Scientist: The target is a DUF4250 domain-containing protein from Gammaproteobacteria: MLSKNNIDTIDINILISVVNMKLRNDYRSLETLCSSFEIDQQCLITRLAKEGYVYDEEHKHFYHPEK

The starting antibody Fv, numbered sequentially along each chain, is: VH: QVQLVQSGAEVKKPGASVKVSCKASGYTFTRYRINWVRQATGQGLEWMGWIDPRSGYTGYAQKFQGRVTMTRNTSISTAYMELSSLRSEDTAVYYCARGGEGGIVLGLEYWGQGTTVTVSS VL: QSVLTQPPSVSAAPGQKVTISCSGSSSNFAHLVISWYQQLPGTAPKLLIYDDKQRPSGIPDRFSGSKSGTSATLGITGLQTGDEADYYCGTLMYGGTPYWVFGGGTKLTVL

Predicted complex (target, then binder):
Amino acid sequence: MLSKNNIDTIDINILISVVNMKLRNDYRSLETLCSSFEIDQQCLITRLAKEGYVYDEEHKHFYHPEK
Amino acid sequence: QVQLVQSGAEVKKPGASVKVSCKASGYTFTRYRINWVRQATGQGLEWMGWIDPRSGYTGYAQKFQGRVTMTRNTSISTAYMELSSLRSEDTAVYYCARGGEGGIVLGLEYWGQGTTVTVSS
Amino acid sequence: QSVLTQPPSVSAAPGQKVTISCSGSSSNFAHLVISWYQQLPGTAPKLLIYDDKQRPSGIPDRFSGSKSGTSATLGITGLQTGDEADYYCGTLMYGGTPYWVFGGGTKLTVL
């Protein structure tokens, strides 16, 4: 599902859900998740930021300030 | 109607510290990070760091690590930036700034009016 | 590594069009998202453009942004004397935590 080939086209709700689930369950850092899927970290953060999601480095998840 | 209102101008001697305040209104203070950006006379914008008002967690630019402390008081919706061991090259206007809502979070949409700090003997 | 470079100044007559460039390292620049700021004399910066080309509410469409793989451009058409200001490009970067980087600024003179 999550891959470098679909990071820009995957539905935003699916993307945020999958990324947060993997950070919670499988990966201990955003860096490790991104390297494992060969995803550019800057691109992932930017894609989610265009929809208003920001990364919480302390709790290791993406959240939307207004939701 | 988002507003960031900063404390007044300061004159300091080298070696002193300065603490600038930034009072937020028109939004839920704890939902958005506050960034601090400074600008020396005739110079460009220099990012100093941010604070997450919800948790108090901070990220500082490497240049200021060890000299800057950012704090907040959520009960009065106010962020603070304290810079210690002041030098003449710290003479600048200091701004607080916040990202916009939704996709505008990719820009610093709201800015305080700036606080002039002058460091002179 | 990612220093944003701007020309120090540009000028044009009222009514003309001007462009202001912002360039960085080609290896990283394509992944960056550029915002633009206007700073009128004695005032705080004002956001003109975010996400390379989007205008916040209240910014007229004579301000435009574009981006290629190695540079970004702010375009201003129908120049007015009130456009005389310093203009900065900026980007939100991630290096373990988010941080902002700004270009050195461009002074626009309207002759």
């Amino acid at each position: 599902m999550l891959s470098k080939n679909n990071i820009d086209t995957i539905d935003i709700n699916i993307l945020i859900s999958v990324v947060n689930m993997k950070l919670r369950n499988d990966y201990r850092s955003l860096e490790t998740l991104c390297s494992s899927f060969e995803i550019d970290q800057q691109c992932l953060i930017t894609r989610l930021a265009k929809e208003g999601y920001v990364y919480d480095e302390e709790h290791k998840h993406f959240y939307h300030p207004e939701k | 109607q988002v507003q960031l209102v900063q404390s007044g101008a300061e004159v300091k001697k080298p070696g002193a510290s300065v603490k600038v305040s930034c009072k937020a209104s028109g939004y839920t203070f704890t939902r958005y990070r506050i960034n601090w950006v400074r600008q020396a006379t005739g110079q460009g914008l220099e990012w100093m760091g941010w604070i997450d008002p919800r948790s108090g967690y901070t990220g500082y630019a490497q240049k200021f690590q060890g000299r800057v402390t950012m704090t907040r008081n959520t009960s009065i919706s106010t962020a603070y930036m304290e810079l210690s061991s002041l030098r003449s090259e710290d003479t600048a206007v200091y701004y607080c700034a916040r990202g916009g809502e939704g996709g505008i979070v990719l820009g610093l949409e709201y800015w305080g009016q700036g606080t002039t700090v002058t460091v002179s003997s | 590594q990612s220093v944003l470079t701007q020309p120090p100044s540009v000028s044009a007559a009222p009514g003309q069009k001007v462009t202001i460039s912002c360039s960085g390292s080609s290896s990283n620049f394509a992944h960056l998202v550029i915002s633009w700021y206007q700073q009128l004399p004695g005032t705080a910066p004002k956001l003109l453009i975010y996400d390379d080309k989007q205008r916040p509410s209240g910014i007229p469409d004579r301000f435009s942004g574009s981006k290629s793989g190695t540079s970004a451009t702010l375009g201003i058409t129908g120049l007015q004397t009130g456009d005389e200001a310093d203009y900065y490009c900026g980007t939100l970067m991630y290096g373990g935590t988010p941080y902002w980087v700004f270009g050195g600024g461009t002074k626009l003179t309207v002759l």

Colleague: All structures and effects on binding are computed estimates, untested by experiment.

Scientist: What does heavy-chain L106->P do in CDR-H3?

Colleague: It gives a much poorer predicted binder. The leucine rests against target A49, whereas the variant has no reliable pose. Proline shortens the hydrophobic reach and constrains the backbone, either of which could matter.

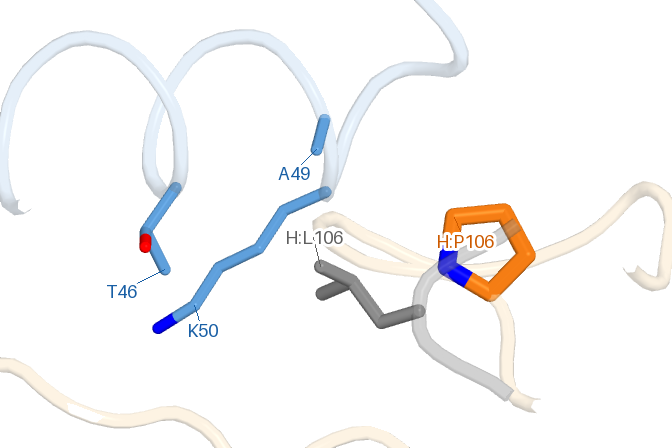
Heavy-chain L106->P overlaid on the earlier pose, with the old side chain gray, the new one orange, and target T46, A49 and K50 blue. These views use one predicted model apiece and draw its polar contacts as dashes; the text counts only contacts that most of the models share.

Scientist: And heavy-chain Y57->E + V105->P with light-chain H31->V + T97->K?

Colleague: That is expected to hurt. Originally, heavy-chain Y57 and V105 meet target E58 and A49, light-chain H31 hydrogen-bonds to target D40, and light-chain T97 touches target E57. The new arrangement is uncertain. Glutamate near target E58 may be repelled, but no single substitution can be blamed.

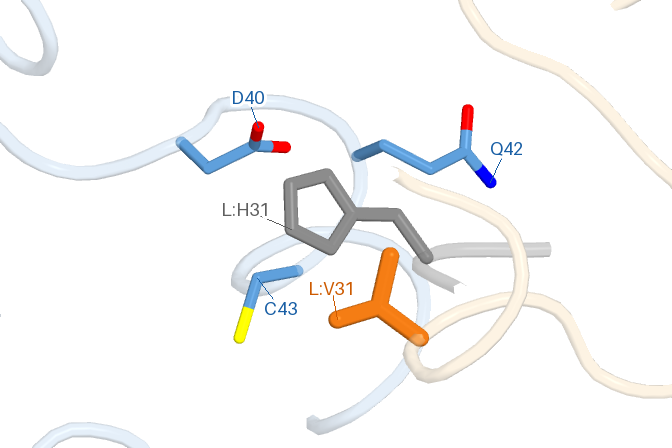
Light-chain H31->V beside target D40, Q42 and C43.

Scientist: What about light-chain Y94->Q in CDR-L3?

Colleague: The predicted binder is poorer. Tyrosine lies against target L30, Q41, I45 and Y55, and its backbone hydrogen-bonds to target Q42. Glutamine's contacts are unresolved, but it probably cannot cover that largely hydrophobic patch as a ring does.

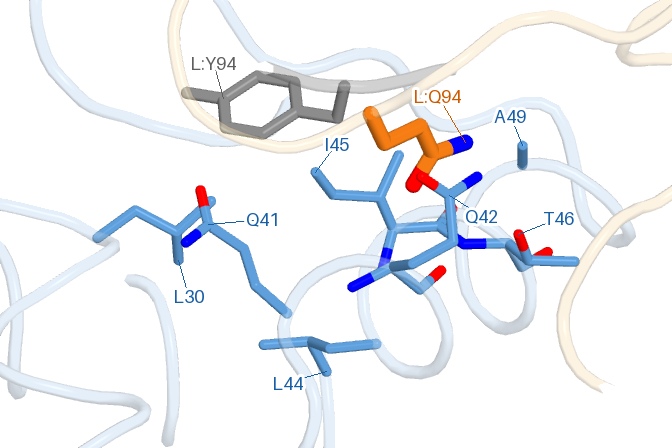
Light-chain Y94->Q overlaid on the earlier pose, near target L30, Q41, Q42 and I45.

Scientist: Suppose heavy-chain R31->E + G103->D comes with light-chain L32->W + Y94->R?

Colleague: This is expected to hurt, so the starting design remains the current lead. Heavy-chain G103 and light-chain L32 only graze the target, but heavy-chain R31 forms a salt bridge with target E66. The variant cannot be placed reliably. Reversing that charge and removing the light-chain Y94 ring are both plausible costs.

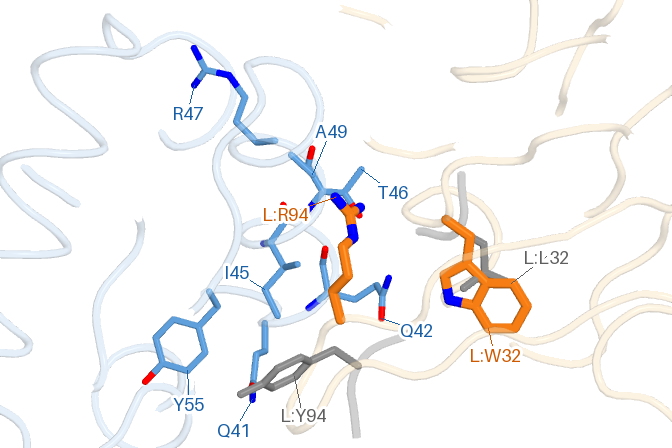
Light-chain Y94->R + L32->W overlaid on the earlier pose, near target Q41, Q42, I45 and Y55.

Scientist: How does light-chain M93->Y fare in CDR-L3?

Colleague: It is a better predicted binder and becomes the current lead. Both methionine and tyrosine merely brush target Q42. Elsewhere, heavy-chain V105 gains contact with target I45, so the benefit may be indirect.

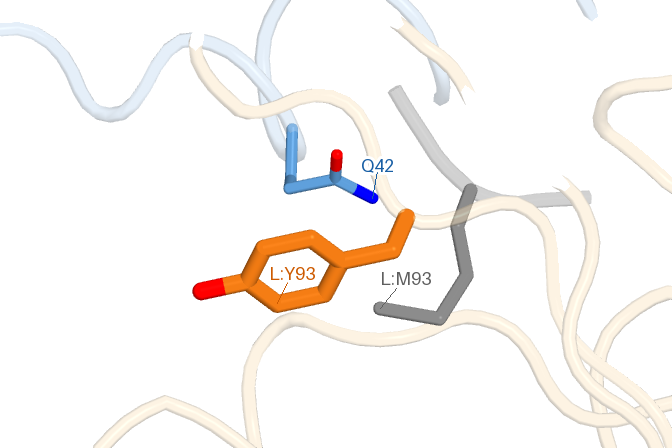
Light-chain M93->Y beside target Q42.

Scientist: From there, what of heavy-chain Y32->E with light-chain V33->T + D51->E + Y94->H?

Colleague: That step is expected to hurt greatly. In the current lead, heavy-chain Y32 hydrogen-bonds to target E66, while light-chain V33 touches target T46, light-chain D51 pairs with target K50, and light-chain Y94 covers target Q41, I45 and E57. No dependable pose emerges afterward. An acid facing target E66 could contribute, though the substitutions are not separated.

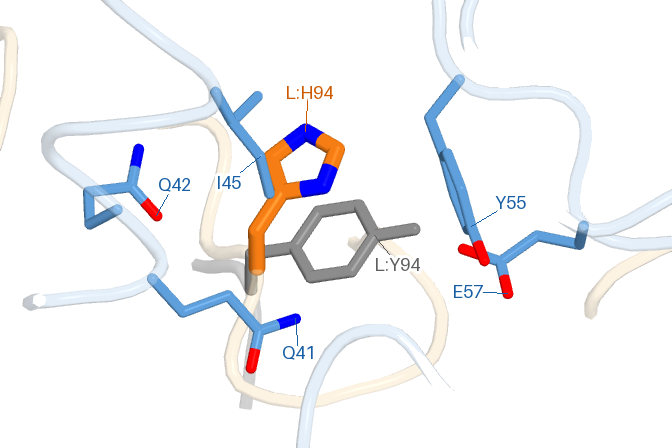
Light-chain Y94->H with target Q41, Q42, I45, Y55 and E57.

Scientist: What happens with heavy-chain G103->R in CDR-H3?

Colleague: It is expected to help and is carried forward. Glycine skims target V54, and arginine has no stable target partner. However, heavy-chain G102 gains a backbone hydrogen bond to target E66, and heavy-chain I104 settles against target V54 and P65. Replacing flexible glycine may favor a loop shape that outweighs the losses, which include the heavy-chain R31 salt bridge to target E66.

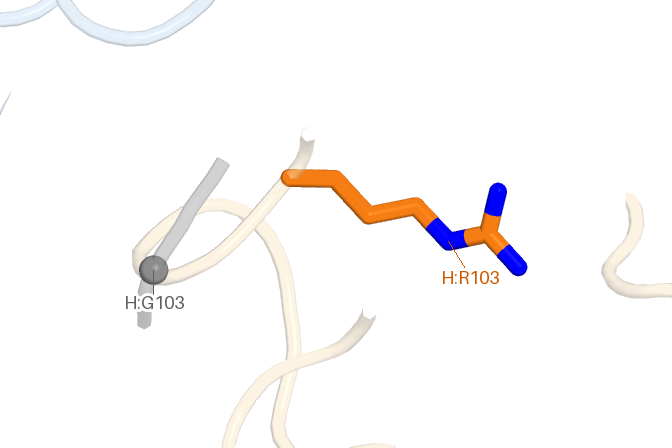
Heavy-chain G103->R, with the old binder overlaid on the new pose and no target residue near enough to draw.

Scientist: And light-chain P98->Y in CDR-L3?

Colleague: Predicted binding is essentially unchanged, so the current lead stays. Proline touches target E57. Tyrosine also reaches target I45 and Y55, hydrogen-bonds to the Y55 backbone, and uses its own backbone to bond with E57. Other contacts come and go, with heavy-chain R54 losing target Y63, so gains and losses may cancel.

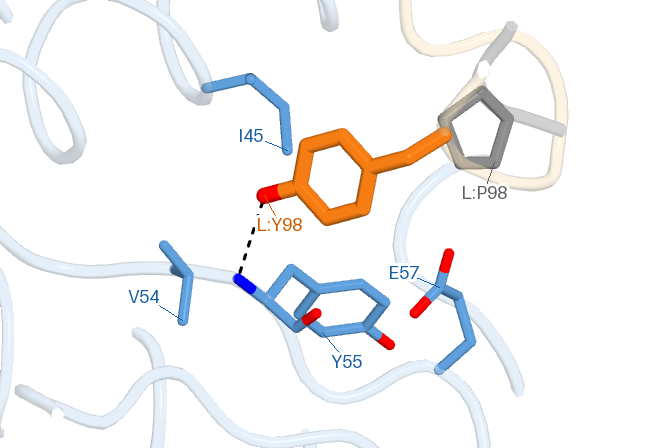
Light-chain P98->Y with target I45, V54, Y55 and E57.

Scientist: What does heavy-chain L106->V give?

Colleague: A much poorer predicted binder. Leucine now lies against both target A49 and K50, and the valine variant has no trustworthy placement. Valine is still hydrophobic, but it is shorter and branches nearer the backbone, so it may fail to reach them.

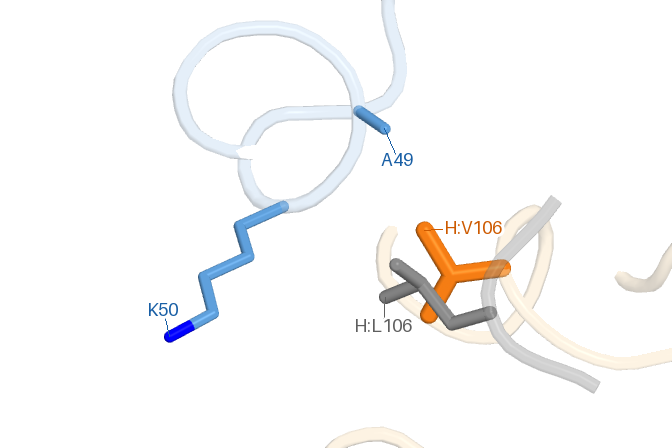
Heavy-chain L106->V beside target A49 and K50.

Scientist: And heavy-chain L106->F?

Colleague: It too is expected to hurt badly. Leucine's fit against target A49 and K50 gives way to an uncertain pose. With proline, valine and phenylalanine all disfavored, the site seems to need leucine's shape as well as its hydrophobicity.

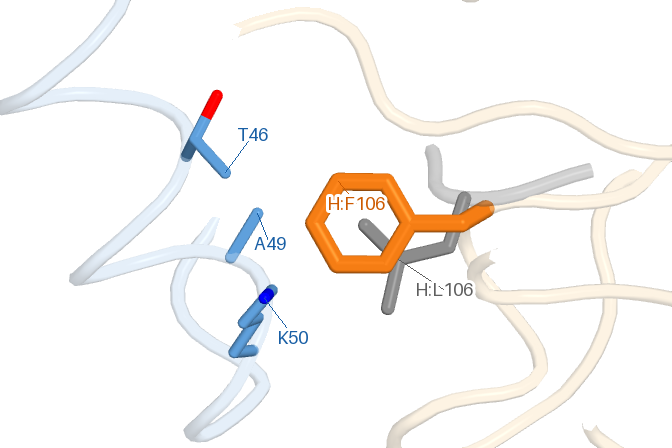
Heavy-chain L106->F beside target T46, A49 and K50.

Scientist: How about heavy-chain R31->K + Y32->H + S55->L with light-chain D51->Q?

Colleague: The result is a far poorer predicted binder. Beforehand, heavy-chain R31 touches target P65, heavy-chain Y32 bonds to target E66, and heavy-chain S55 grazes target E58. The new contacts are unclear, but neutral glutamine cannot keep the light-chain D51 salt bridge to target K50. That is one possible cost among several.

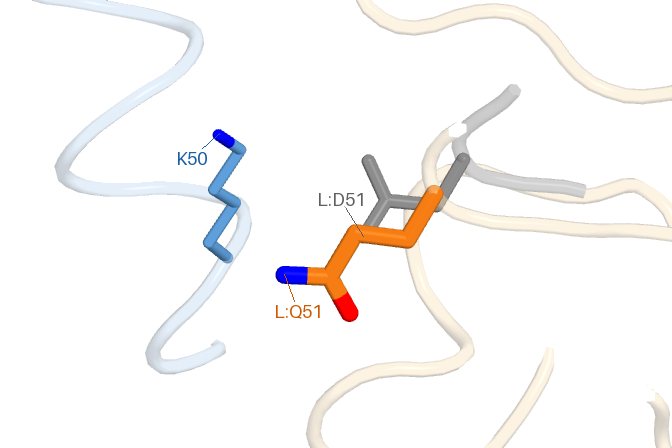
Light-chain D51->Q beside target K50.

Scientist: What follows from heavy-chain R54->D in CDR-H2?

Colleague: Predictions make it a much poorer binder. Arginine forms a salt bridge with target D56 and both touches and hydrogen-bonds to target Y63. The variant has no settled pose, plausibly because aspartate is too short and brings negative charge toward another acid.

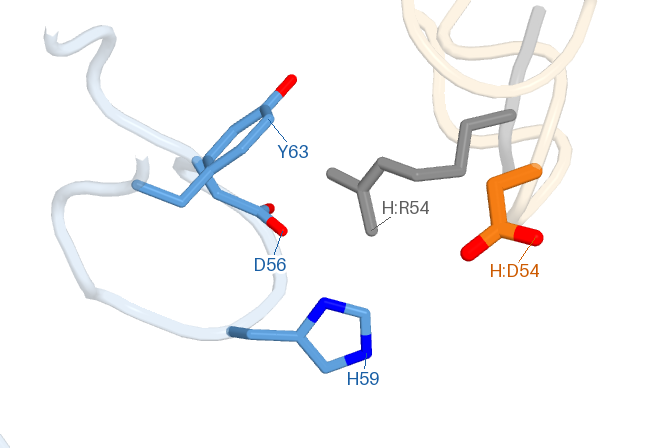
Heavy-chain R54->D with target D56, H59 and Y63.

Scientist: And heavy-chain Y32->R in CDR-H1?

Colleague: That is expected to hurt severely. Tyrosine rests on target E66 and hydrogen-bonds to it. Arginine could in principle pair with that acid, yet no convincing pose results. The ring's fit apparently matters more here than complementary charge.

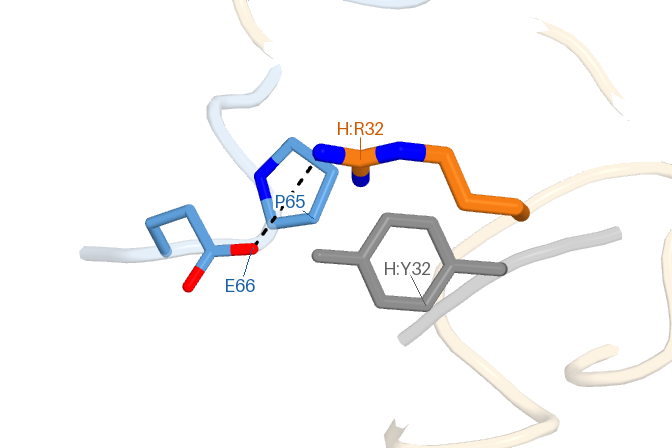
Heavy-chain Y32->R beside target P65 and E66.

Scientist: What about heavy-chain V105->N with light-chain H31->F + V33->A + P98->Y?

Colleague: Together they make a better predicted binder, and all enter the current lead. Heavy-chain N105 keeps valine's contact with target A49 and adds a hydrogen bond to its backbone. Light-chain F31 covers target D40, Q42 and C43 as histidine does, and gains a backbone hydrogen bond to target T46, while the smaller light-chain A33 nearly loses touch with T46. Light-chain Y98 extends beyond target E57 to I45, V54 and Y55, with the same hydrogen bonds as in its earlier step. Since that substitution is neutral alone, the gain seems to need at least one of its companions.

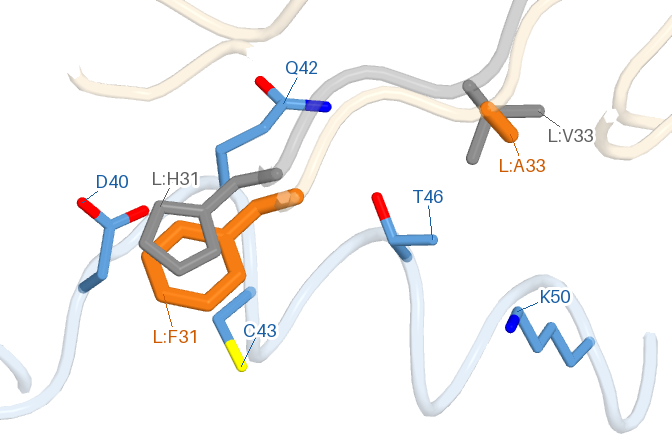
Light-chain H31->F + V33->A with target D40, Q42, C43, T46 and K50.

Scientist: How does heavy-chain S55->R with light-chain N28->Y + Y94->N + Y98->F compare?

Colleague: It is a far poorer predicted binder, and the pose shifts. Heavy-chain position 55 trades a hydrogen bond to target E58 for contact with target Y63, and light-chain Y28 reaches target Q42. Light-chain N94 retains target Q42 and I45 but loses L30, Q41, Y55 and E57. Light-chain F98, which lacks the hydroxyl, no longer bonds to target Y55 and also loses the backbone bond to target E57. Reduced CDR-L3 contact is a likely contributor, though it is not isolated here.

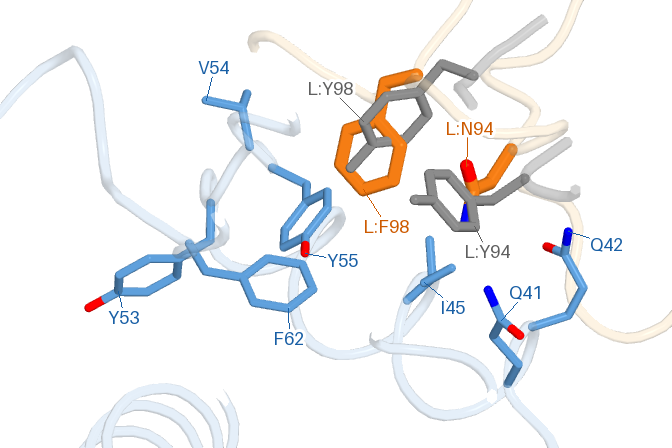
Light-chain Y98->F + Y94->N near target Q41, Q42, I45, V54 and Y55.

Scientist: What does light-chain Y99->S do in CDR-L3?

Colleague: It is expected to help, and it is kept. Neither residue makes lasting contact with the target, so the contacts do not explain the gain.

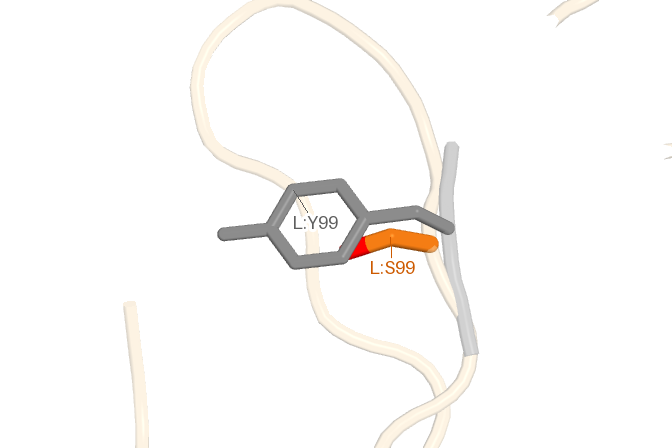
Light-chain Y99->S, with no target residue near enough to draw.

Scientist: Which design comes out best overall?

Colleague: The one carrying heavy-chain G103->R + V105->N and light-chain H31->F + V33->A + M93->Y + P98->Y + Y99->S. It is a far better predicted binder than the start, with a confidently modeled interface. Its sequence is: VH: QVQLVQSGAEVKKPGASVKVSCKASGYTFTRYRINWVRQATGQGLEWMGWIDPRSGYTGYAQKFQGRVTMTRNTSISTAYMELSSLRSEDTAVYYCARGGEGRINLGLEYWGQGTTVTVSS VL: QSVLTQPPSVSAAPGQKVTISCSGSSSNFAFLAISWYQQLPGTAPKLLIYDDKQRPSGIPDRFSGSKSGTSATLGITGLQTGDEADYYCGTLYYGGTYSWVFGGGTKLTVL

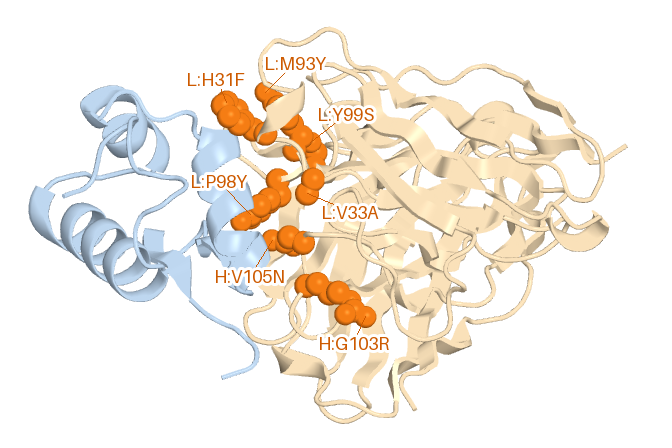
The final complex, with the target pale blue, the binder pale orange, and side chains that differ from the start as orange spheres.

Scientist: So what does this target want from a binder?

Colleague: The predictions most clearly favor leucine at heavy-chain 106 against target A49 and K50, tyrosine at heavy-chain 32 against target E66, arginine at heavy-chain 54 opposite target D56, and tyrosine at light-chain 94 over the patch around target I45 and Y55. Each is supported by a single substitution that is expected to hurt.

The modeled interface also pairs light-chain D51 with target K50 and heavy-chain R33 with target E57, and places light-chain F31 near target C43 and light-chain Y98 along target Y55, though their individual value is less certain. Light-chain Y93 and S99 and heavy-chain R103 are favored despite little direct contact, perhaps through loop shape.

The predictions argue against resizing that leucine, swapping those contact tyrosines for flexible polar or charged side chains, and putting acids opposite the target's D56 to E58 stretch.